# Fitting a minibinder to a tail assembly chaperone

The binder covers a largely helical face of the target, a tail assembly chaperone. Methionine, leucine and aromatic side chains form a hydrophobic patch there, bordered by acidic residues, some in a short loop. All structures and effects on binding described here come from computational prediction, not laboratory measurement.

Target sequence: MAIAINLDDLRKKHPVAKTEFVLDGITFKVPAKLPMFVALKMGDEDALQDGLREWLGADQYELFSASDISTDEFQALFEALYGAGAGESVPSVS

Starting binder, 84 residues: SPERRRQKRRRSAEAEAFLEANRGRLGDPAVIDELEAHLDRALPYYSELLAFFARFMLRFLRANRDDPEARELFYLFAVKVLRQ

Computed backbone of the complex, before any changes:
């Protein structure tokens, strides 16, 4: 049976959008939309570290984990990157 | 403490029971409001970061309540939180 769709080829034509943040003078790149399985791991106390590692990738995770980021700073960062924003009061355009 | 563990289990079970009873209604703002009240009673027994993610995901649900995939993602997330 031949494969009808090759997702690797589709991804080359439609790359995943990225966004950035700066911490300690280092620019980090993360997906613009939170991946589903990363989100699910963030609900699991035992998988939270793995979720952060998948979110950032191994190299960025090492740099991020060495920072002194506070819990409040992390929450503000995450809300800025993925928060619902003004979409609740204004119809979204997709 | 044994008392704190009992309260966590009780509040989590109540929230989970409400979530399960209303799984097909997570697009209804009144259901989301009641779920928020349940989470407000349960989440103080969880770590600060986990409670943040749970409230973040509730806001995500609210903003995307008309999207069936958002509702399902929230459901799976919430079940994972409440059963641990």
């Amino acid at each position: 049976m031949a494969i009808a769709i090759n997702l690797d080829d589709l991804r080359k034509k439609h790359p995943v959008a990225k966004t950035e943040f700066v911490l300690d003078g280092i620019t980090f790149k993360v997906p613009a939309k939170l991946p589903m399985f990363v989100a699910l791991k963030m609900g699991d106390e035992d998988a939270l570290q793995d979720g952060l590692r998948e979110w950032l990738g191994a190299d960025q995770y090492e740099l991020f984990s060495a920072s002194d980021i506070s819990t409040d700073e992390f929450q503000a960062l995450f809300e800025a990157l993925y928060g619902a924003g003004a979409g609740e009061s204004v119809p979204s355009v997709s | 403490s044994p008392e704190r563990r009992r309260q966590k289990r009780r509040r989590s079970a109540e929230a989970e029971a409400f979530l399960e009873a209303n799984r097909g209604r997570l697009g209804d703002p009144a259901v989301i409001d009641e779920l928020e009240a349940h989470l407000d009673r349960a989440l103080p027994y969880y770590s600060e970061l986990l409670a943040f993610f749970a409230r973040f995901m509730l806001r995500f649900l609210r903003a995307n309540r008309d999207d069936p995939e958002a509702r399902e993602l929230f459901y799976l997330f919430a079940v994972k939180v409440l059963r641990q």

The binder meets this surface mainly through its third and fourth helices. Each design changes the incumbent, the best binder so far, and only improvements are carried forward.

## 1. Phe53→Ile

The binder's Phe53, on helix 3, rests against target Met42, Leu48, Phe74 and Phe78. As a result of Phe53→Ile, predicted affinity is lost. The variant has no reliable placement on the target. Isoleucine is still hydrophobic, but probably too short and branched to fill the ring's space.

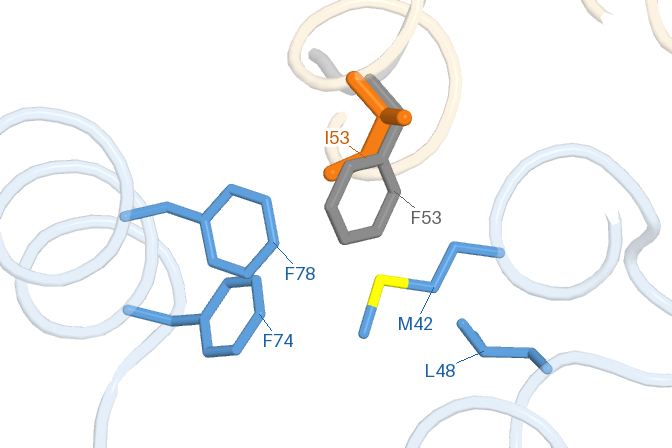
Phe53→Ile beside target Met42, Leu48, Phe74 and Phe78, with the old side chain gray, the new one orange and target residues blue. Each close-up shows one of several predicted models, with close polar atoms joined by dashes; some don't hold up in repeat predictions, and the text doesn't count them.

## 2. Phe53→Tyr

This change keeps a ring in the same hydrophobic cluster and adds a hydroxyl. Applied to the incumbent, Phe53→Tyr is predicted to disfavor binding. The binder's position becomes uncertain, perhaps because the site offers the hydroxyl neither room nor a partner.

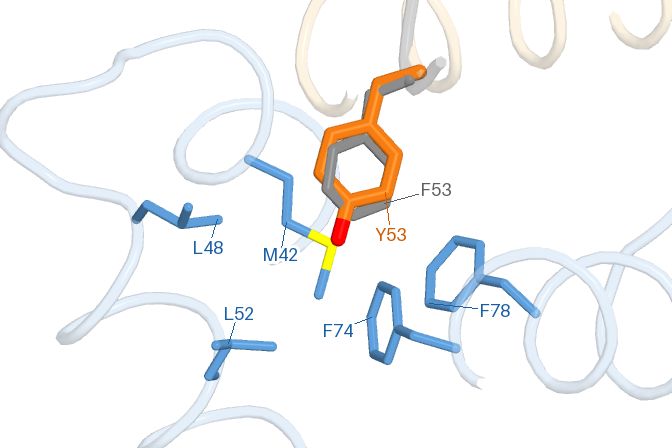
Phe53→Tyr with target Met42, Leu48, Leu52, Phe74 and Phe78.

## 3. Ser47→Glu + Phe53→Asn

The binder's Ser47, in a loop, hydrogen-bonds to target Glu45, while Phe53 occupies the cluster. With both changed, binding is expected to decrease sharply. No dependable complex emerges. Glutamate could repel Glu45, and an amide is costly to bury, but this design cannot separate the effects.

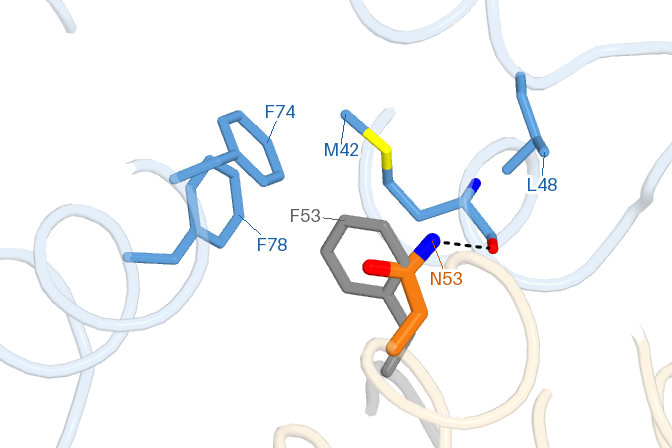
Phe53→Asn with target Met42, Leu48, Phe74 and Phe78.

## 4. Leu50→Lys

Leu50, on binder helix 3, lies against target Gly43. Within the binder, Leu50→Lys decreases computed affinity. The docking is left unresolved. Despite the acids nearby, close packing over a glycine probably suits a nonpolar side chain better than a charge that needs water.

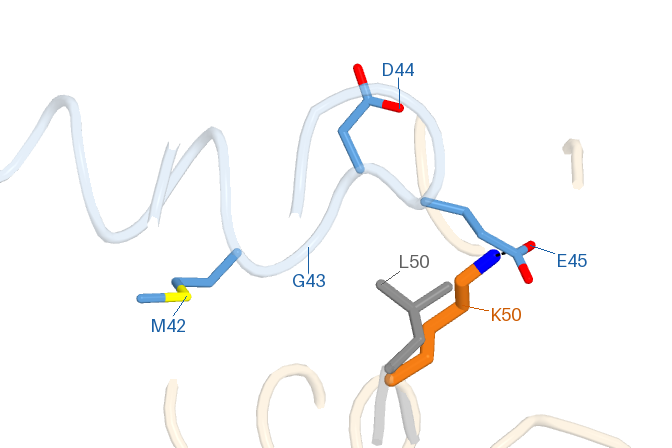
Leu50→Lys with target Met42, Gly43, Asp44 and Glu45.

## 5. Lys80→Arg

Lys80, on binder helix 4, touches target Asp44 and forms a salt bridge with it. The arginine variant's predicted binding is stronger than the incumbent's, and the change is kept.

Arg80 preserves the bridge and also reaches target Leu40. Elsewhere, the binder's Ser47 gains a backbone hydrogen bond to target Glu45, and its Leu50 meets Asp44. The broad guanidinium group may let one side chain both pair and pack, settling the binder against the acidic loop.

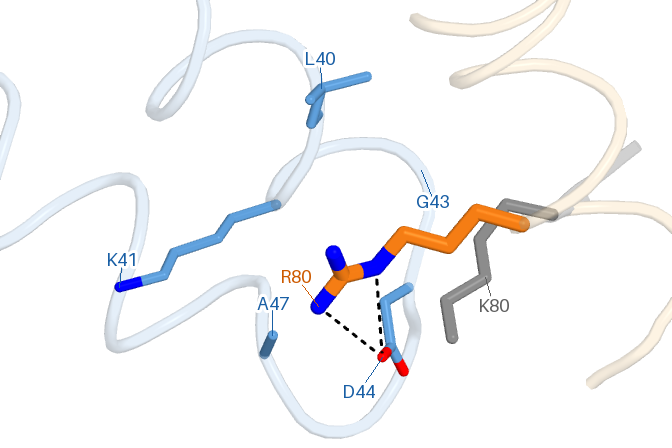
Lys80→Arg with target Leu40, Lys41, Gly43, Asp44 and Ala47.

## 6. Phe53→Thr

In the new incumbent, Phe53 still contacts target Met42, Leu48, Phe74 and Phe78. Relative to that design, Phe53→Thr makes a far poorer predicted binder. No convincing arrangement is found. Small, polar threonine presumably leaves much of the hydrophobic site empty.

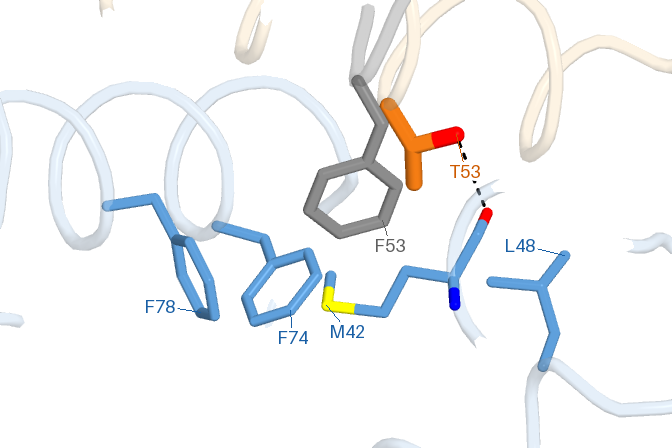
Phe53→Thr with target Met42, Leu48, Phe74 and Phe78.

## 7. Glu69→Lys

Glu69, on binder helix 4, only grazes target Val93. With Glu69→Lys, modelled affinity is neither appreciably gained nor lost. Lysine finds no lasting contact, so the charge reversal seems too peripheral to matter. Glu69 stays.

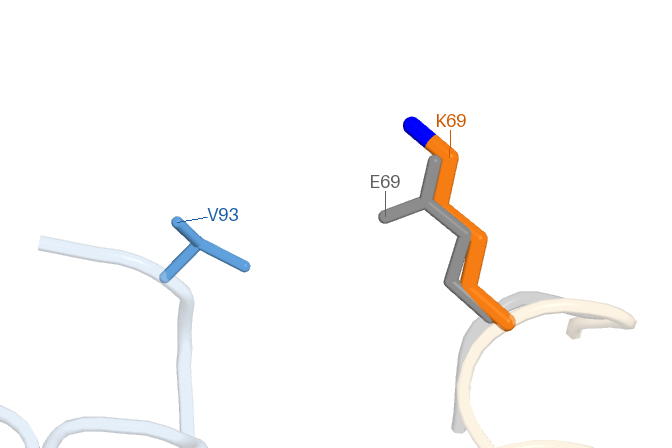
Glu69→Lys with target Val93.

## 8. Phe56→Arg + Leu73→Phe

The binder's Phe56, on helix 3, lies across target Phe78, Glu79, Tyr82 and Gly83; its Leu73, on helix 4, meets target Met36 and Leu40. Applied together, the changes strongly disfavor predicted binding. The complex cannot be modelled with assurance. Putting a charge on an aromatic surface is a plausible cause, though this design isolates neither change.

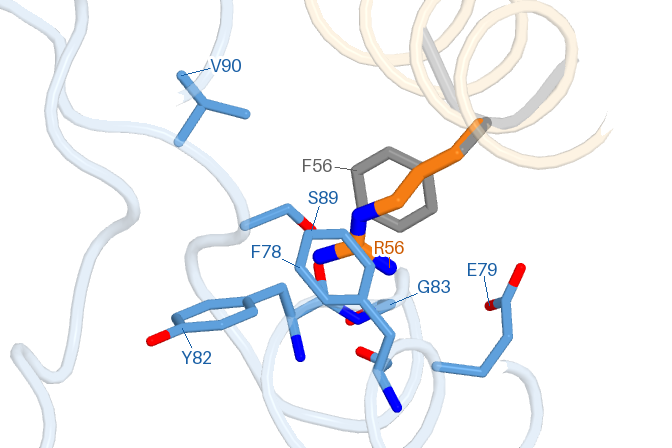
Phe56→Arg, laid onto the earlier design's pose, with target Phe78, Glu79, Tyr82 and Gly83.

## 9. Glu69→Tyr

Here an aromatic ring replaces the binder glutamate that brushes target Val93. Binding is expected to stay about level with the incumbent. Like lysine, tyrosine makes no persistent contact, which again suggests a position outside the working interface.

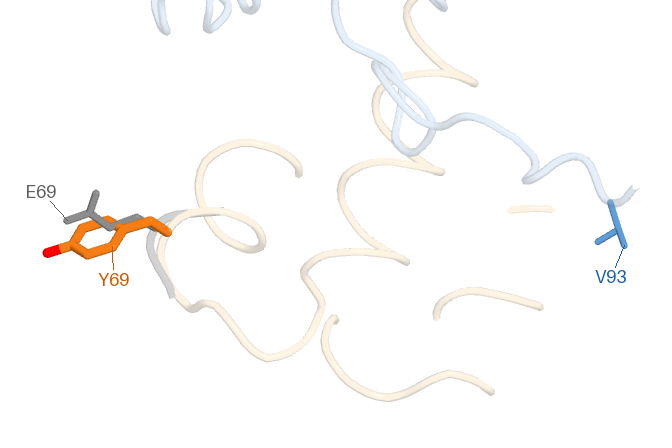
Glu69→Tyr with target Val93.

## 10. Phe56→Tyr + Phe77→Trp

The binder's Phe56 covers the patch around target Phe78 and Tyr82, and its Phe77, on helix 4, sits on target Leu40 and Gly43. The paired change greatly decreases computed affinity. No well-defined binding mode remains. Both replacements are larger aromatics, so crowding is plausible at either site or both.

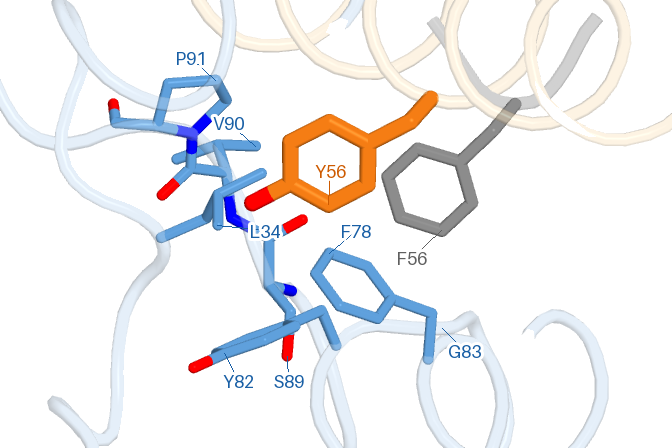
Phe56→Tyr with target Leu34, Phe78, Tyr82 and Gly83.

## 11. Arg59→His

Arg59, on binder helix 3, forms a salt bridge with target Glu79. The histidine variant's modelled binding is weaker than the incumbent's. His59 holds no steady contact, probably because it is shorter and mostly uncharged at neutral pH.

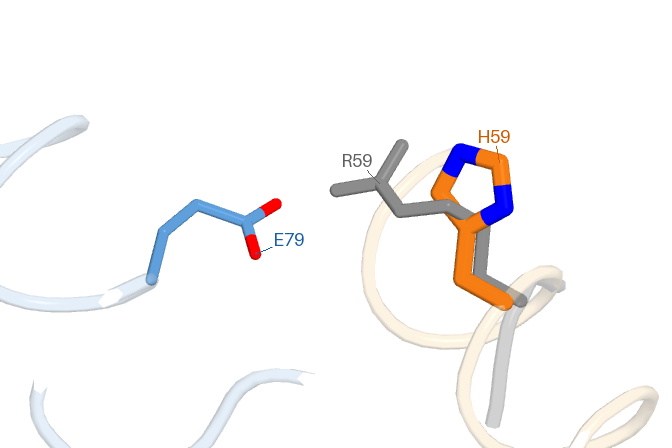
Arg59→His with target Glu79.

## 12. Leu49→Lys

Leu49, early in binder helix 3, leans on target Phe74. Relative to the incumbent, Leu49→Lys gives a much poorer predicted binder. Its placement is unreliable, but the likely cost is pushing a charge into the hydrophobic patch.

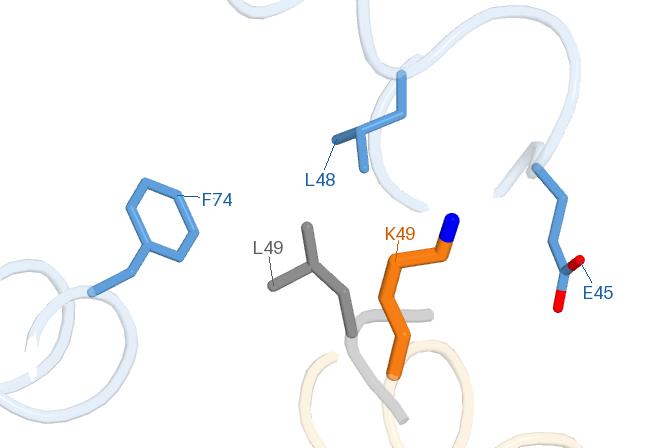
Leu49→Lys with target Glu45, Leu48 and Phe74.

## 13. Phe60→Gln

Phe60, farther along binder helix 3, contacts Val90 near the target's C terminus. As a result of Phe60→Gln, predicted affinity is gained, and Gln60 joins Arg80 in the incumbent.

The glutamine only skims target Tyr82, Gly83 and Ala84, so the contacts do not explain the gain. A polar residue may simply suit this edge of the interface.

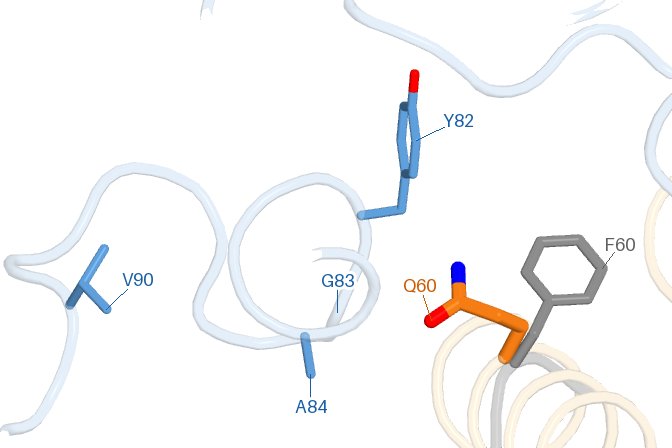
Phe60→Gln with target Tyr82, Gly83, Ala84 and Val90.

## 14. Tyr46→Asn + Leu73→Phe

The binder's loop residue Tyr46 lightly touches target Glu45, and its Leu73 now rests on target Leu40. Applied to the incumbent, the pair is predicted to disfavor binding. Asn46 remains marginal at Glu45, while Phe73 spreads over target Met36, Ala39 and Leu40. Nothing in these contacts accounts for the loss.

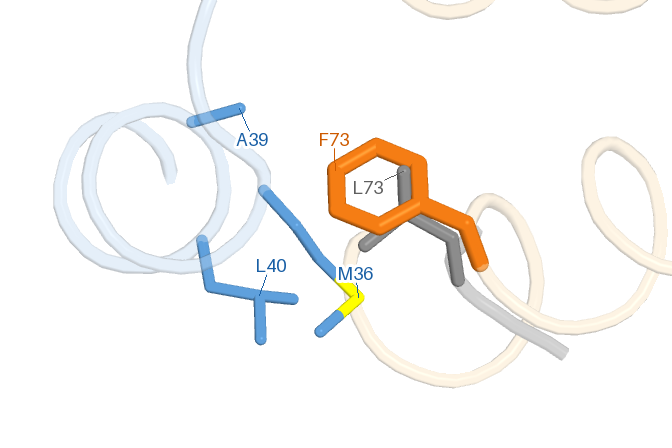
Leu73→Phe with target Met36, Ala39 and Leu40.

## 15. Leu73→Phe

Now the binder leucine against target Leu40 changes alone. Binding is expected to stay roughly level, so Leu73 remains.

Phe73 again reaches target Met36, Ala39 and Leu40, and the binder's Phe77 picks up Ala39. Wider contact need not improve predicted binding. The result also points toward Phe56→Arg as the main liability in design 8, although the background differs.

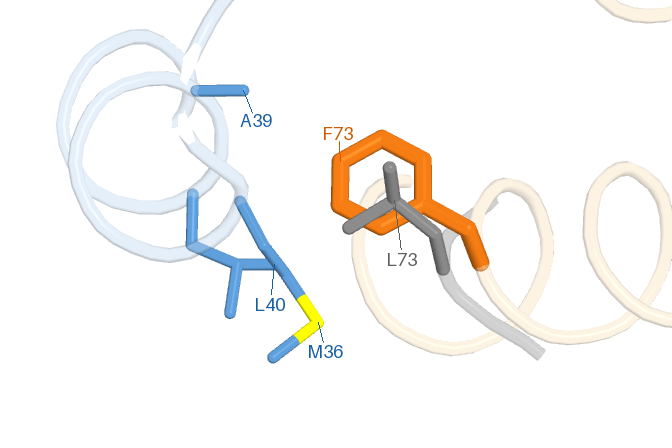
Leu73→Phe beside target Met36, Ala39 and Leu40.

## 16. Phe56→Trp

The binder's Phe56 spans target Phe78, Glu79, Tyr82 and Gly83. Changing it to tryptophan greatly decreases modelled affinity. Trp56 keeps Phe78 and Tyr82 and reaches target Leu34, but loses Glu79 and Gly83. The larger ring apparently cannot sit as phenylalanine does, so aromatic character alone seems insufficient.

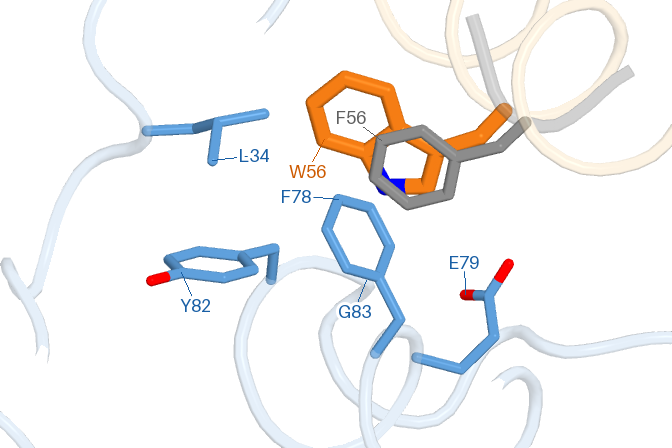
Phe56→Trp with target Leu34, Phe78, Glu79, Tyr82 and Gly83.

## 17. Ser47→Gly + Glu48→Asp

The binder's Ser47 hydrogen-bonds to target Glu45 through both backbone and side chain. Its Glu48, on helix 3, packs against target Thr71, near the like charge of target Asp72. This variant's predicted binding is weaker than the incumbent's.

Gly47 keeps only the backbone bond, and Asp48 leaves Thr71 and just brushes target Gln75. The missing hydroxyl, a looser loop or the lost packing could each contribute.

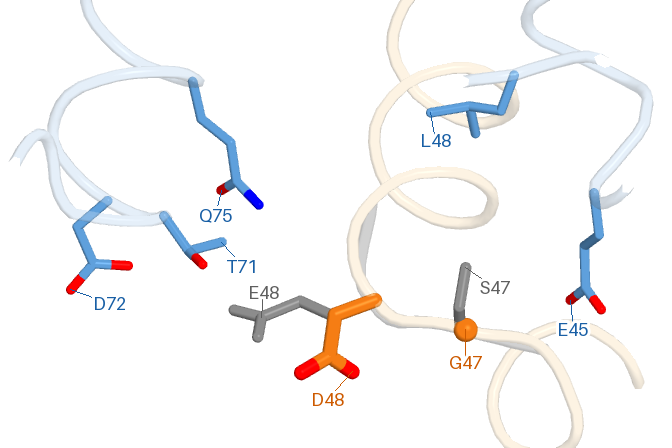
Ser47→Gly + Glu48→Asp with target Glu45, Leu48, Thr71, Asp72 and Gln75.

## 18. Leu50→Val + Met57→Phe

On binder helix 3, Leu50 covers target Gly43, Asp44 and Glu45, while Met57 scarcely reaches target Ala39. Relative to the incumbent, the pair makes a better predicted binder, and both changes are kept.

Val50 retains Gly43 and Glu45, and Phe57 packs against target Leu34 and Ala39. The binder's Leu49 also gains target Thr71, and its Arg80 gains target Lys41. The ring may fill unused hydrophobic surface while the smaller valine permits closer seating, but neither can be credited alone.

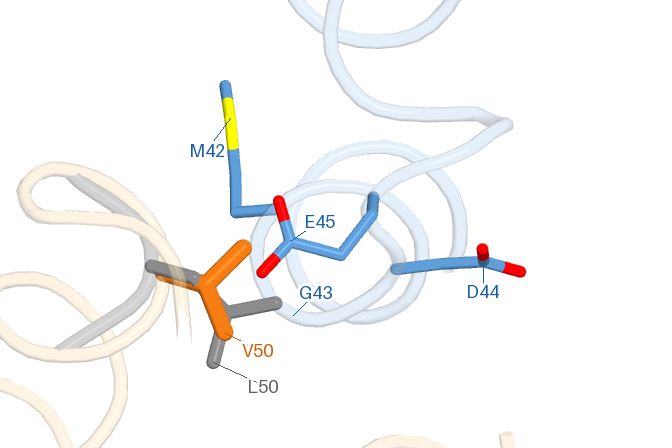
Leu50→Val with target Met42, Gly43, Asp44 and Glu45.

## 19. Tyr46→Asn

The binder's Tyr46 still makes only glancing contact with target Glu45. With Tyr46→Asn, computed affinity is essentially neither gained nor lost, and the incumbent stands.

Asn46 hydrogen-bonds to Glu45, perhaps merely replacing bonds to water. Both changes from design 14 are thus about neutral singly, so that loss may reflect their combination or the earlier background.

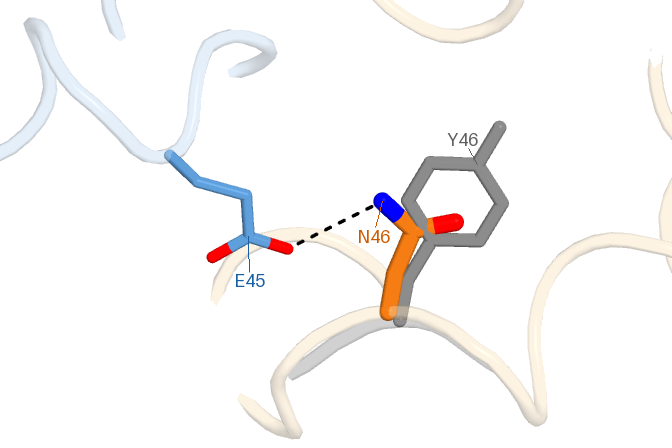
Tyr46→Asn with target Glu45.

## What this target wants from a binder

The best design carries Leu50→Val + Met57→Phe + Phe60→Gln + Lys80→Arg. It is predicted to bind far better than the starting binder, with a confidently modelled interface.

Final sequence: SPERRRQKRRRSAEAEAFLEANRGRLGDPAVIDELEAHLDRALPYYSELVAFFARFFLRQLRANRDDPEARELFYLFAVRVLRQ

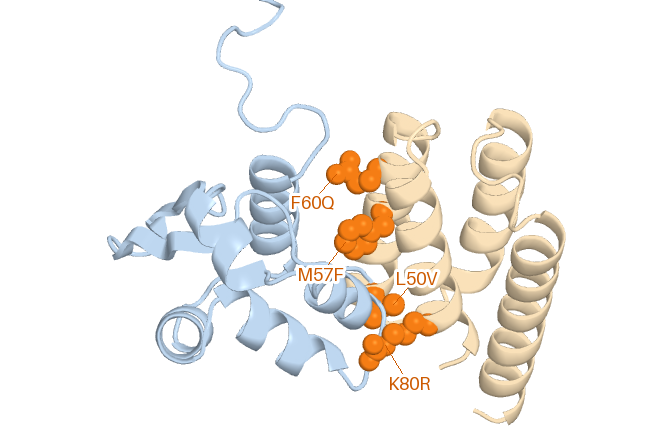
The whole final complex, with the target pale blue, the binder pale orange and side chains that differ from the start as orange spheres.

The predictions favor a closely fitted hydrophobic face on binder helix 3. Phenylalanine is preferred at 53, against target Met42, Leu48, Phe74 and Phe78, and at 56, against target Phe78 and Tyr82. Nonpolar residues suit binder positions 49 and 50, with Val50 and Phe57 favored as a pair. On helix 4, Leu73, Phe77 and Val81 cover the surface around target Leu40 and Gly43.

Around that core, the predictions favor partners for the target's acids: binder Arg80 for Asp44, Arg59 for Glu79 and probably Ser47 for Glu45. Glutamine is preferred to phenylalanine at binder position 60, while the single changes tried at 46, 69 and 73 make little difference.

In the binder, they argue against lysine at 49 or 50, histidine at 59, trimming 47 and 48 together, a smaller or more polar residue at 53, and a bulkier ring or probably a charge at 56.